Biochemist: The target is a DUF2969 domain-containing protein from Lactococcus.

Target sequence: MSKKKDTELEIIDTADGAVIKSGKKTIAEIKEKSGNFVIVFSGKEIATVTSFEAALEEAIMAYNLSI

Starting nanobody sequence: DVQLVESGGGLVQAGGSLRLSCAASGFISSFDIMYWGRQAPGKGREWVSDISSDGSRTYYASSVKGRFTISRDNAKNTLYLQMNNLKPEDTALYYCVKILLVSRTILAEVWGQGTQVTVSS

Backbone model:
């Protein structure tokens, strides 16, 4: 059962956006630039979107693909 | 109070096809990632495929790529998995998952009960 209903992902505000964490591990970053949101995954910018919710979606889909 | 109900599982011979559905009900949110997972006998849970909120991006586990197709109908709040060329190793309980933003800072998963797929040789 279980996989990850027990594993919550946390969104931590930062000075320039947010980070998404699983426990202590940072899985992605979202950086706000000029009214847009840039998603950084594994040290690379993987997408730029126009809303925070869209950025969160891209980060989570990238994370799911990597596991 | 989101609820997910899977259907479409059953017994099928190798090489056959099935189409799974997952009806979501309850609160609708602008954050709306859904995915399929499965749990085979004697194995841990495996991620199978996910789909973006607008359906424009899809991703697949290597074990199912080219055989399975995920899709969604947002007007019906329903997720689908078309499974072709089924193999005995696809035998598993298949479940859909919806990822919720339960607060500004916490994401959580809601799981359906699952639908059994059994592929006989």

Structural biologist: All the structures and effects we discuss are computed predictions, plausible but untested by experiment.

Biochemist: The first mutant changes the binder's S to E at position 52, I to M at 106 and L to V at 107. What do the old residues touch?

Structural biologist: S52 meets target M61 and I106 target E8, while L107 pairs with target L9's backbone and nestles among L9, I11, L56 and I60. The edits are expected to hurt. No reliable pose emerges, so I can only suggest that valine underfills that hydrophobic patch.

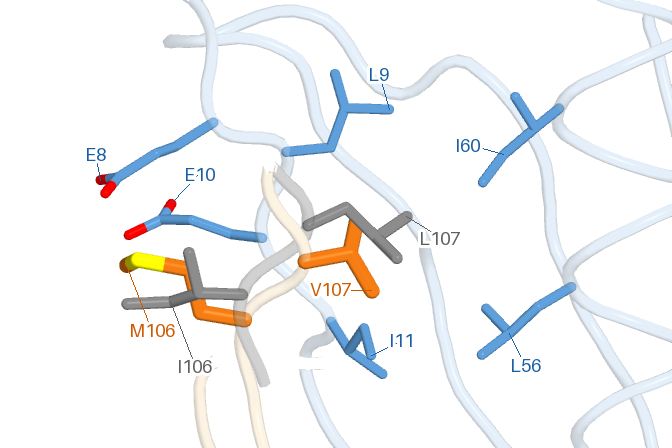
L to V at position 107 and I to M at 106 near target E8, L9 and I11, with old side chains gray, new ones orange and target residues blue. In every panel, a dashed line is a polar contact in that particular model; a bond that most other predictions lack is treated as absent in the text.

Biochemist: What about I to L at position 33, I to L at 106 and A to K at 108?

Structural biologist: In CDR1, I33 touches target E57, I60 and M61. In CDR3, I106 touches target E8, and A108 has no steady partner. This is predicted to improve binding and becomes the baseline, the design carried forward. L33 keeps target I60 and M61, L106 keeps E8, and K108 adds a salt bridge to E8, which may contribute.

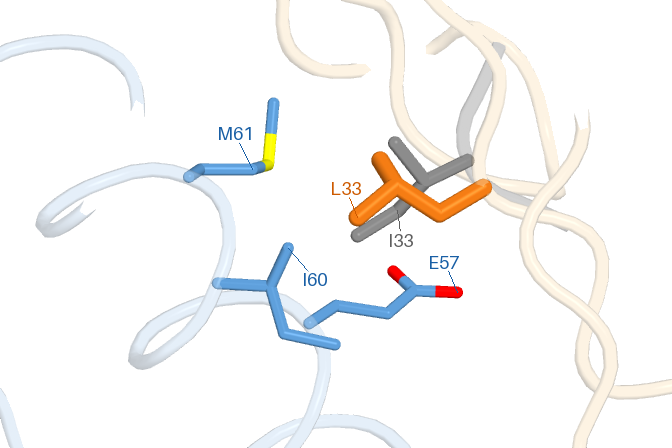
I to L at position 33, beside target E57, I60 and M61.

Biochemist: And Y to G at position 35, R to Y at 57 and L to N at 106?

Structural biologist: Y35 grazes target N64, binder R57 forms salt bridges with target E57 and E58, and L106 meets E8. Predicted binding is about unchanged, so the baseline stays. Y57 rests against target V49 and E58, and new CDR1 hydrogen bonds perhaps offset lost CDR3 backbone pairing.

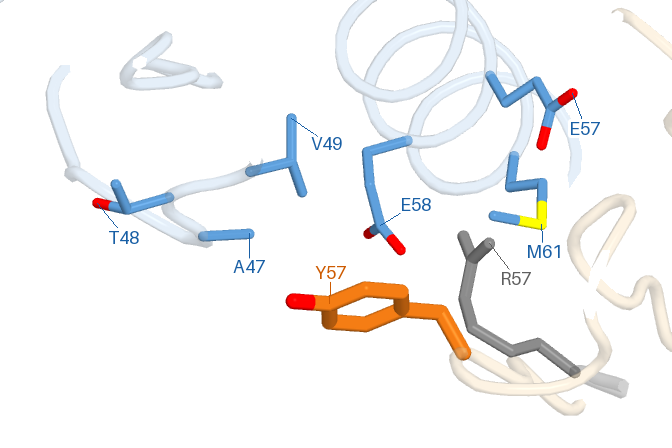
R to Y at position 57, near target V49, E57 and E58.

Biochemist: How about F to L at position 31, D to E at 32 and Y to R at 35?

Structural biologist: F31 covers target E53, L56 and E57, while binder D32 and Y35 brush E57 and N64 respectively. We expect a weaker binder. L31 and E32 keep those contacts and R35 hydrogen-bonds to target N64, so the contacts don't explain the decline.

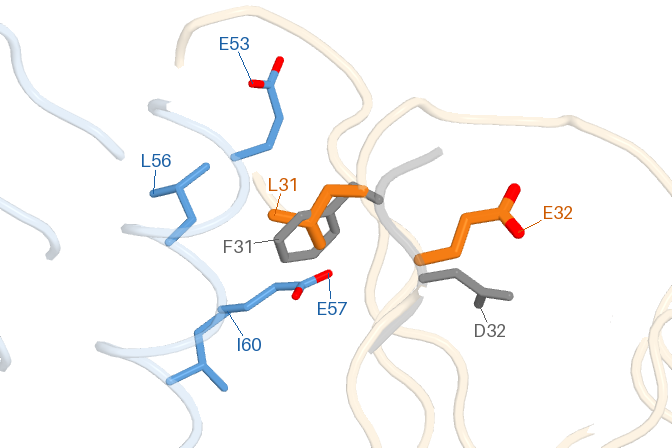
F to L at position 31 and D to E at 32, beside target E53, L56 and E57.

Biochemist: Take L to A at position 33, Y to L at 35 and D to R at 50.

Structural biologist: L33 lies against target I60 and M61, Y35 skims N64, and D50 touches M61 and hydrogen-bonds to N64. These edits are predicted to impair binding severely, leaving no dependable pose. Alanine may leave a gap while arginine crowds the target's helix.

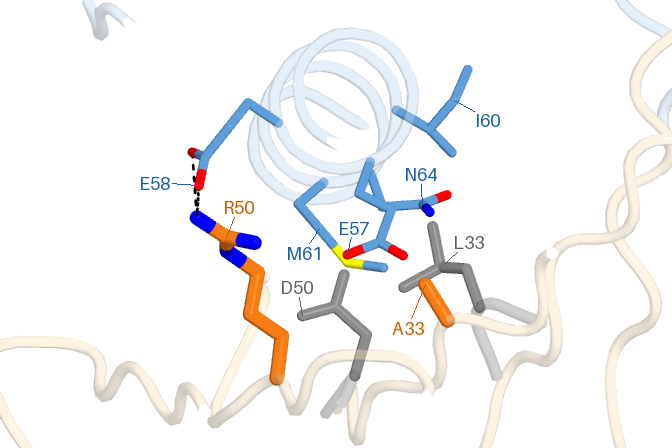
D to R at position 50 and L to A at 33, near target I60, M61 and N64.

Biochemist: What of S to L at position 30 and Y to P at 35?

Structural biologist: S30 hydrogen-bonds to target E53, and Y35 just reaches N64. The pair is expected to hurt. Neither replacement holds a contact, and binder D50 loses its bond to target N64. Leucine lacks serine's hydroxyl, and proline may distort the binder's strand.

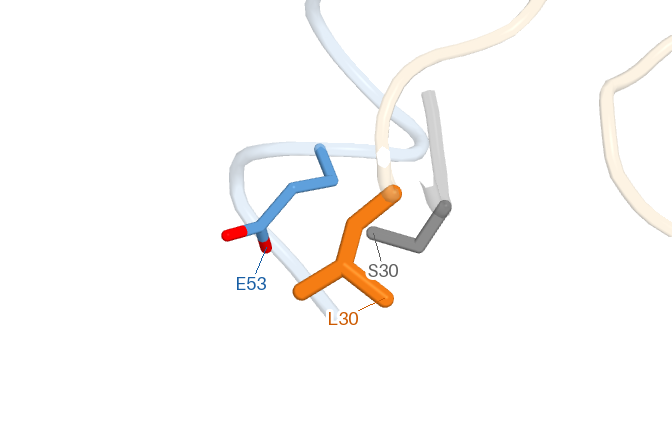
S to L at position 30, beside target E53.

Biochemist: And F to V at position 31, R to I at 57 and Y to L at 59?

Structural biologist: F31 contacts target E53, L56 and E57. In CDR2, R57 pairs with target E57 and E58, and Y59 meets M61. This is expected to be a stronger binder and becomes the baseline. V31 keeps the same partners, while binder I57 and L59 lie against target M61. Hydrophobic packing there may compensate for the lost salt bridges, though no edit is isolated.

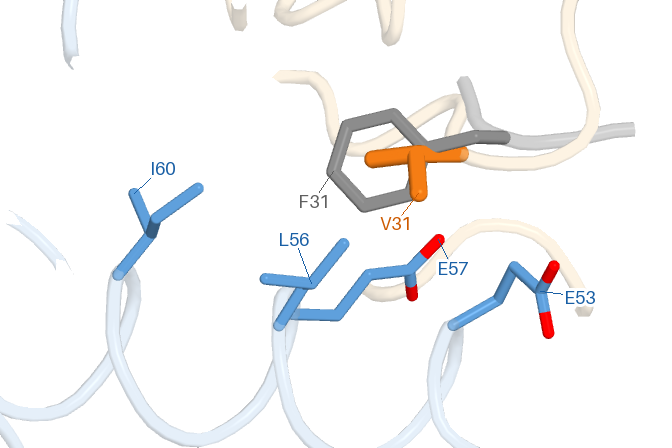
F to V at position 31, beside target E53, L56 and E57.

Biochemist: What about S to D at position 30, D to T at 50 and L to F at 107?

Structural biologist: S30 now grazes target E53 and E57, D50 touches M61, and L107 fits among target L9, I11 and L56. The edits are expected to hurt badly. The pose is uncertain, but aspartate could repel the glutamates and phenylalanine could be too bulky.

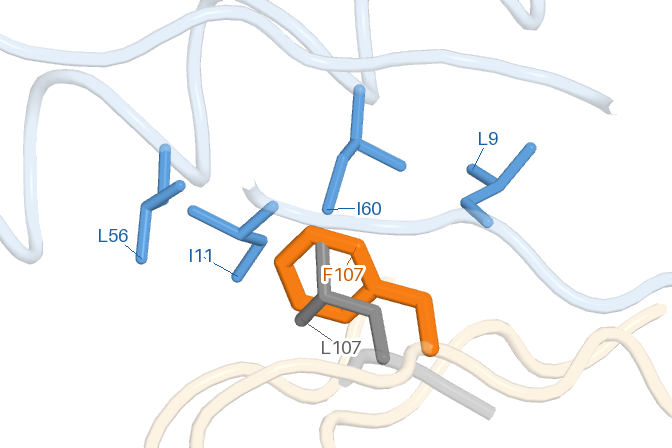
L to F at position 107, among target L9, I11, L56 and I60.

Biochemist: Consider S to K at position 52, S to D at 53 and K to T at 108.

Structural biologist: S52 skims target E57 and M61, S53 hydrogen-bonds to E57, and K108 now forms a salt bridge with target D6. This is predicted to impair binding. K52 gains a bridge to target E58, but T108 loses the one to D6, and D53 trades hydrogen bonds for a like charge beside target E57. Those costs probably dominate.

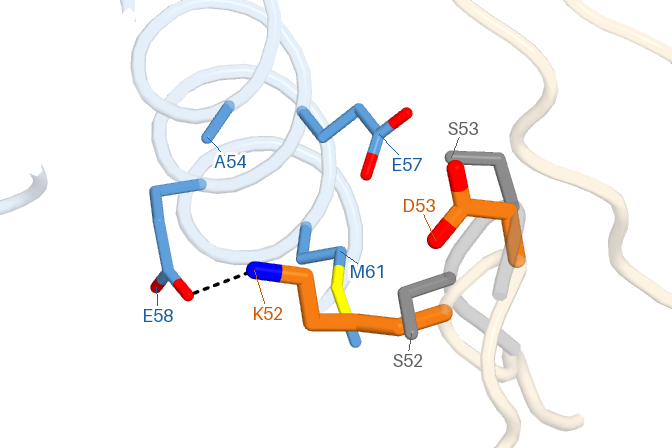
S to K at position 52 and S to D at 53, near target E57, E58 and M61.

Biochemist: How about L to Y at position 107 and K to Y at 108?

Structural biologist: L107 sits among target L9, I11 and L56, and K108 pairs with target D6. We expect a far weaker binder, with no trustworthy placement. Crowding at 107 and lost charge at 108 are both plausible causes.

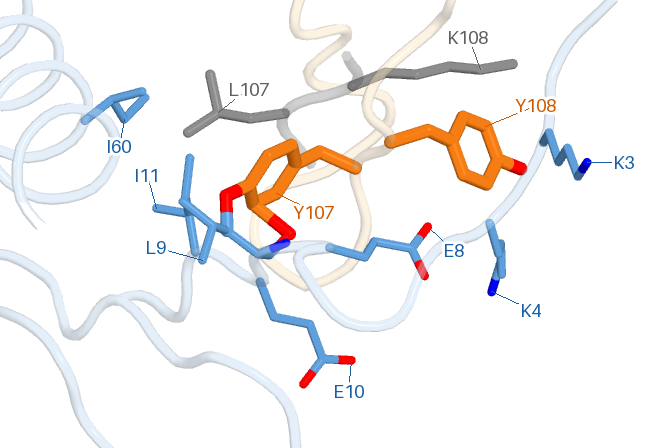
L to Y at position 107 and K to Y at 108, near target E8, L9 and I11.

Biochemist: And V to P at position 31, I to L at 57 and L to F at 107?

Structural biologist: V31 touches target E53, L56 and E57, I57 meets M61, and L107 fills the patch around target L9. These edits are expected to hurt greatly. No clear pose emerges, though a ring at 107 is again a suspect, and proline could distort CDR1.

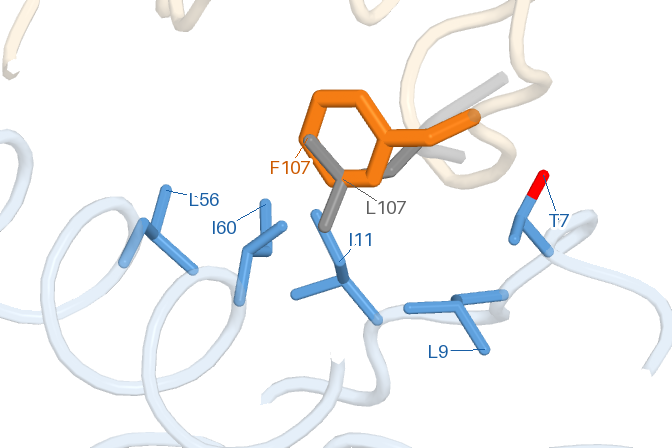
L to F at position 107, near target L9, I11 and L56.

Biochemist: What of L to F at position 106, K to Q at 108 and E to K at 109?

Structural biologist: L106 touches target E8, K108 pairs with D6, and E109 makes backbone and side-chain hydrogen bonds with target T7. The mutant is expected to be a weaker binder. F106 also reaches target E10, but Q108 loses the salt bridge and K109 the side-chain bond, which may matter more.

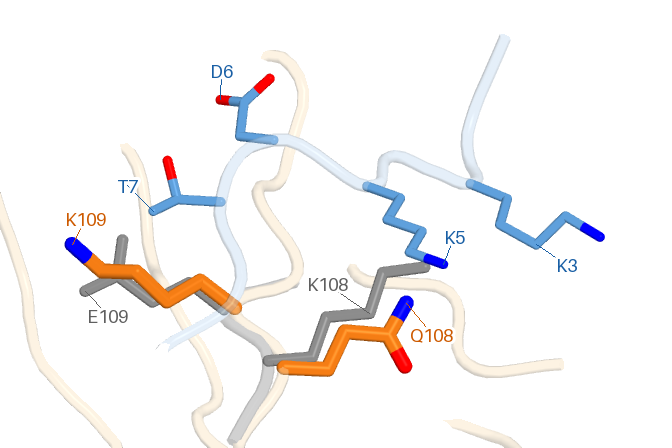
E to K at position 109 and K to Q at 108, near target D6 and T7.

Biochemist: Take V to W at position 31, L to H at 33 and L to M at 106.

Structural biologist: V31 meets target E53, L56 and E57, L33 covers target E57, I60 and M61, and L106 touches E8. This is predicted to impair binding sharply. W31 and H33 add hydrogen bonds, while M106 leaves target E8 and binder D32 loses its bond to E57. The contacts hardly explain so large a drop; burying polar histidine may be costly.

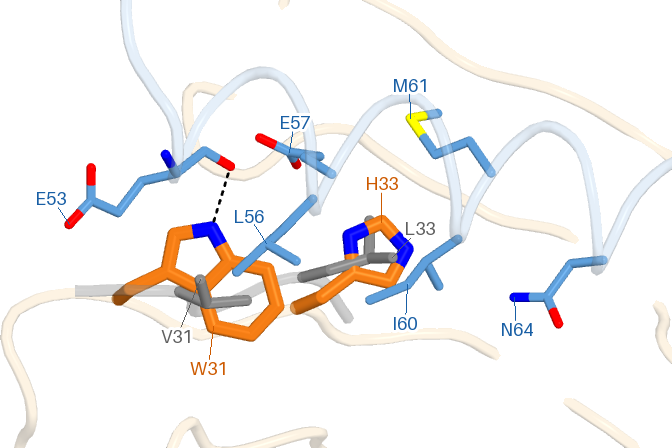
V to W at position 31 and L to H at 33, beside target E53, E57, I60 and M61.

Biochemist: What about L to K at position 107, E to R at 109 and V to K at 110?

Structural biologist: L107 and E109 pair with the target's strand at L9 and T7, and V110 brushes target D6. We expect a much weaker binder, which cannot be placed reliably. Putting lysine's charge into the hydrophobic patch at 107 is a likely penalty.

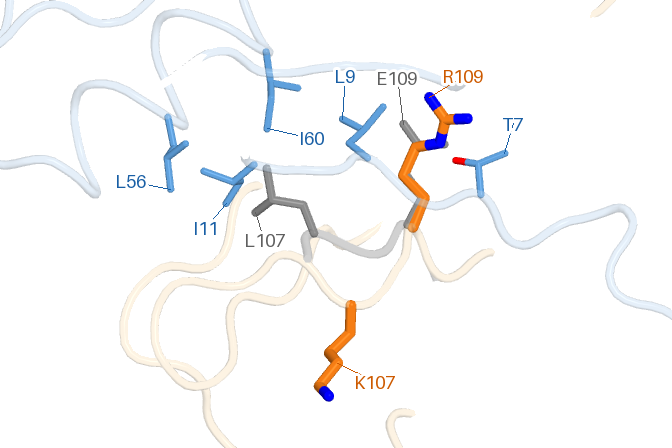
L to K at position 107 and E to R at 109, laid onto the baseline's pose near target T7, L9 and I11.

Biochemist: And D to N at position 32 with I to R at 57?

Structural biologist: D32's backbone hydrogen-bonds to target E57, and I57 rests on target M61. The pair is expected to help and becomes the baseline. N32 keeps that bond, binder L33 adds another, and R57 bridges to target E58 while still touching M61. Both edits make the binder more positive, which probably suits this acidic helix.

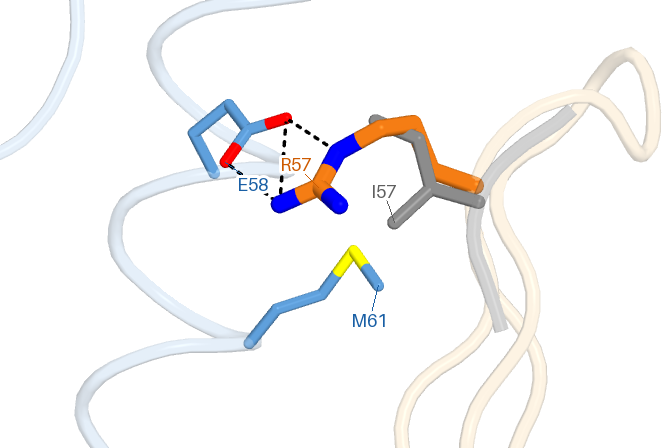
I to R at position 57, beside target E58 and M61.

Biochemist: How about R to N at position 57, L to R at 59 and E to T at 109?

Structural biologist: R57 pairs with target E58, both it and L59 touch M61, and E109 pairs with target T7's backbone. These edits are expected to hurt severely. N57 loses contact, R59 takes over the salt bridge, and T109 adds a bond to target N64. The pose shifts, and CDR1's lost packing against target L56 and I60 may be the price.

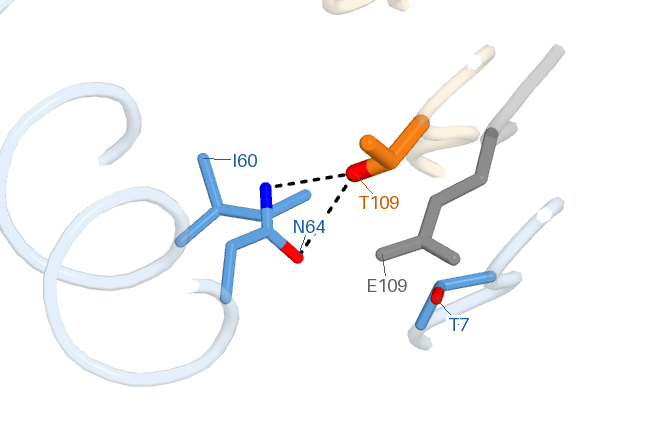
E to T at position 109, near target T7, I60 and N64.

Biochemist: Consider I to M at position 99 and V to S at 110.

Structural biologist: I99 touches target I60, while V110 has no steady partner. This is predicted to impair binding. M99 additionally reaches target L9 and S110 stays free, but binder L33 loses its bond to target E57, and L107 trades target L56 for I60. Perhaps methionine unsettles its neighbours.

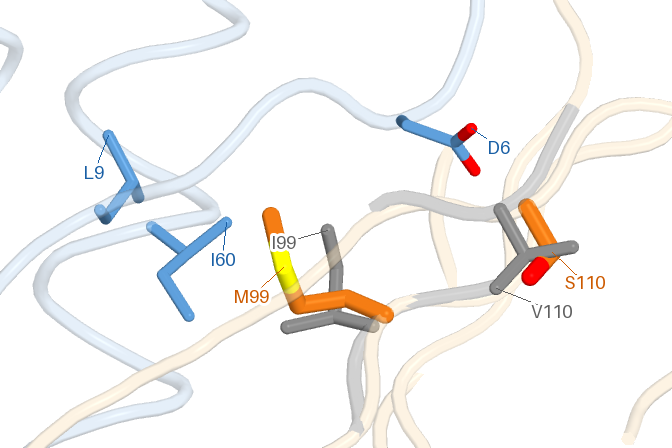
I to M at position 99 and V to S at 110, near target D6, L9 and I60.

Biochemist: And S to K at position 30, D to F at 50 and K to R at 108?

Structural biologist: They meet target E53, M61 and D6 respectively. The mutant is expected to be a far weaker binder. K30 keeps target E53, F50 adds N64, and R108 moves its salt bridge to target E8. Binder R57 loses M61, so phenylalanine may crowd that area, though the contacts explain little.

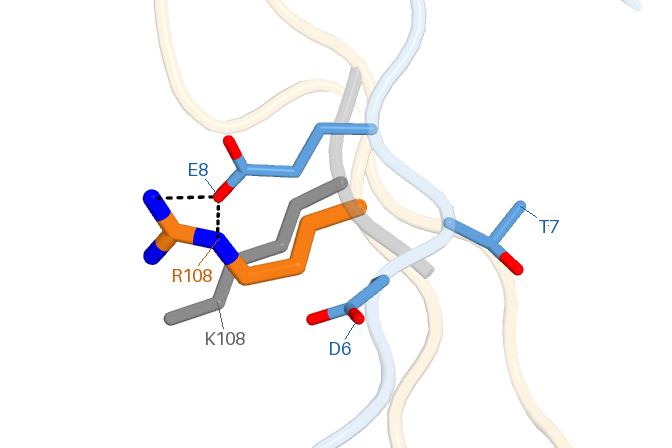
K to R at position 108, near target D6, T7 and E8.

Biochemist: Which design comes out best, and what does this target want?

Structural biologist: The baseline carrying V31, N32, L33, L59, L106 and K108, with R57 restored, is predicted to bind far better than the start. Confidence in its interface is moderate.

Final sequence: DVQLVESGGGLVQAGGSLRLSCAASGFISSVNLMYWGRQAPGKGREWVSDISSDGSRTLYASSVKGRFTISRDNAKNTLYLQMNNLKPEDTALYYCVKILLVSRTLLKEVWGQGTQVTVSS

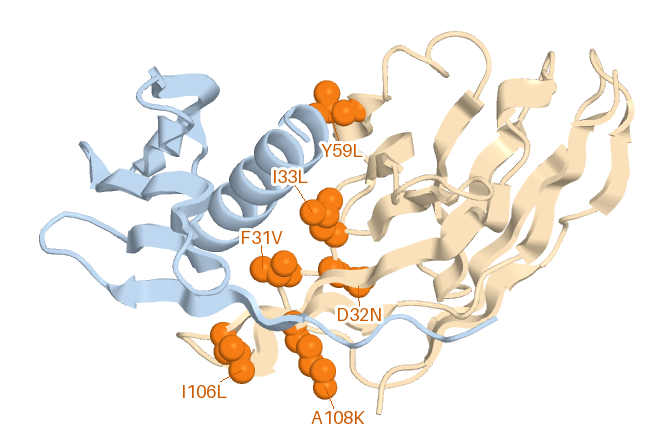
The final complex, with the target pale blue, the binder pale orange and side chains that differ from the start as orange spheres.

Structural biologist: Along the target's strand, the predictions favor backbone pairing from binder positions 105, 107 and 109, with leucine at 107 among target L9, I11 and L56. Binder R104 and K108 supply positive charges for target D13 and D6 or E8.

On the helix, they favor modest aliphatic side chains at binder positions 31, 33, 59 and 99 over target L56, I60 and M61. Neutral N32 and S53 hydrogen-bond to target E57, and binder R57 pairs with E58.

They disfavor rings, charge or a shorter side chain at 107, bulk at 50, and added acid beside the helix's glutamates. Since every mutant combines edits, each single-position preference remains an inference.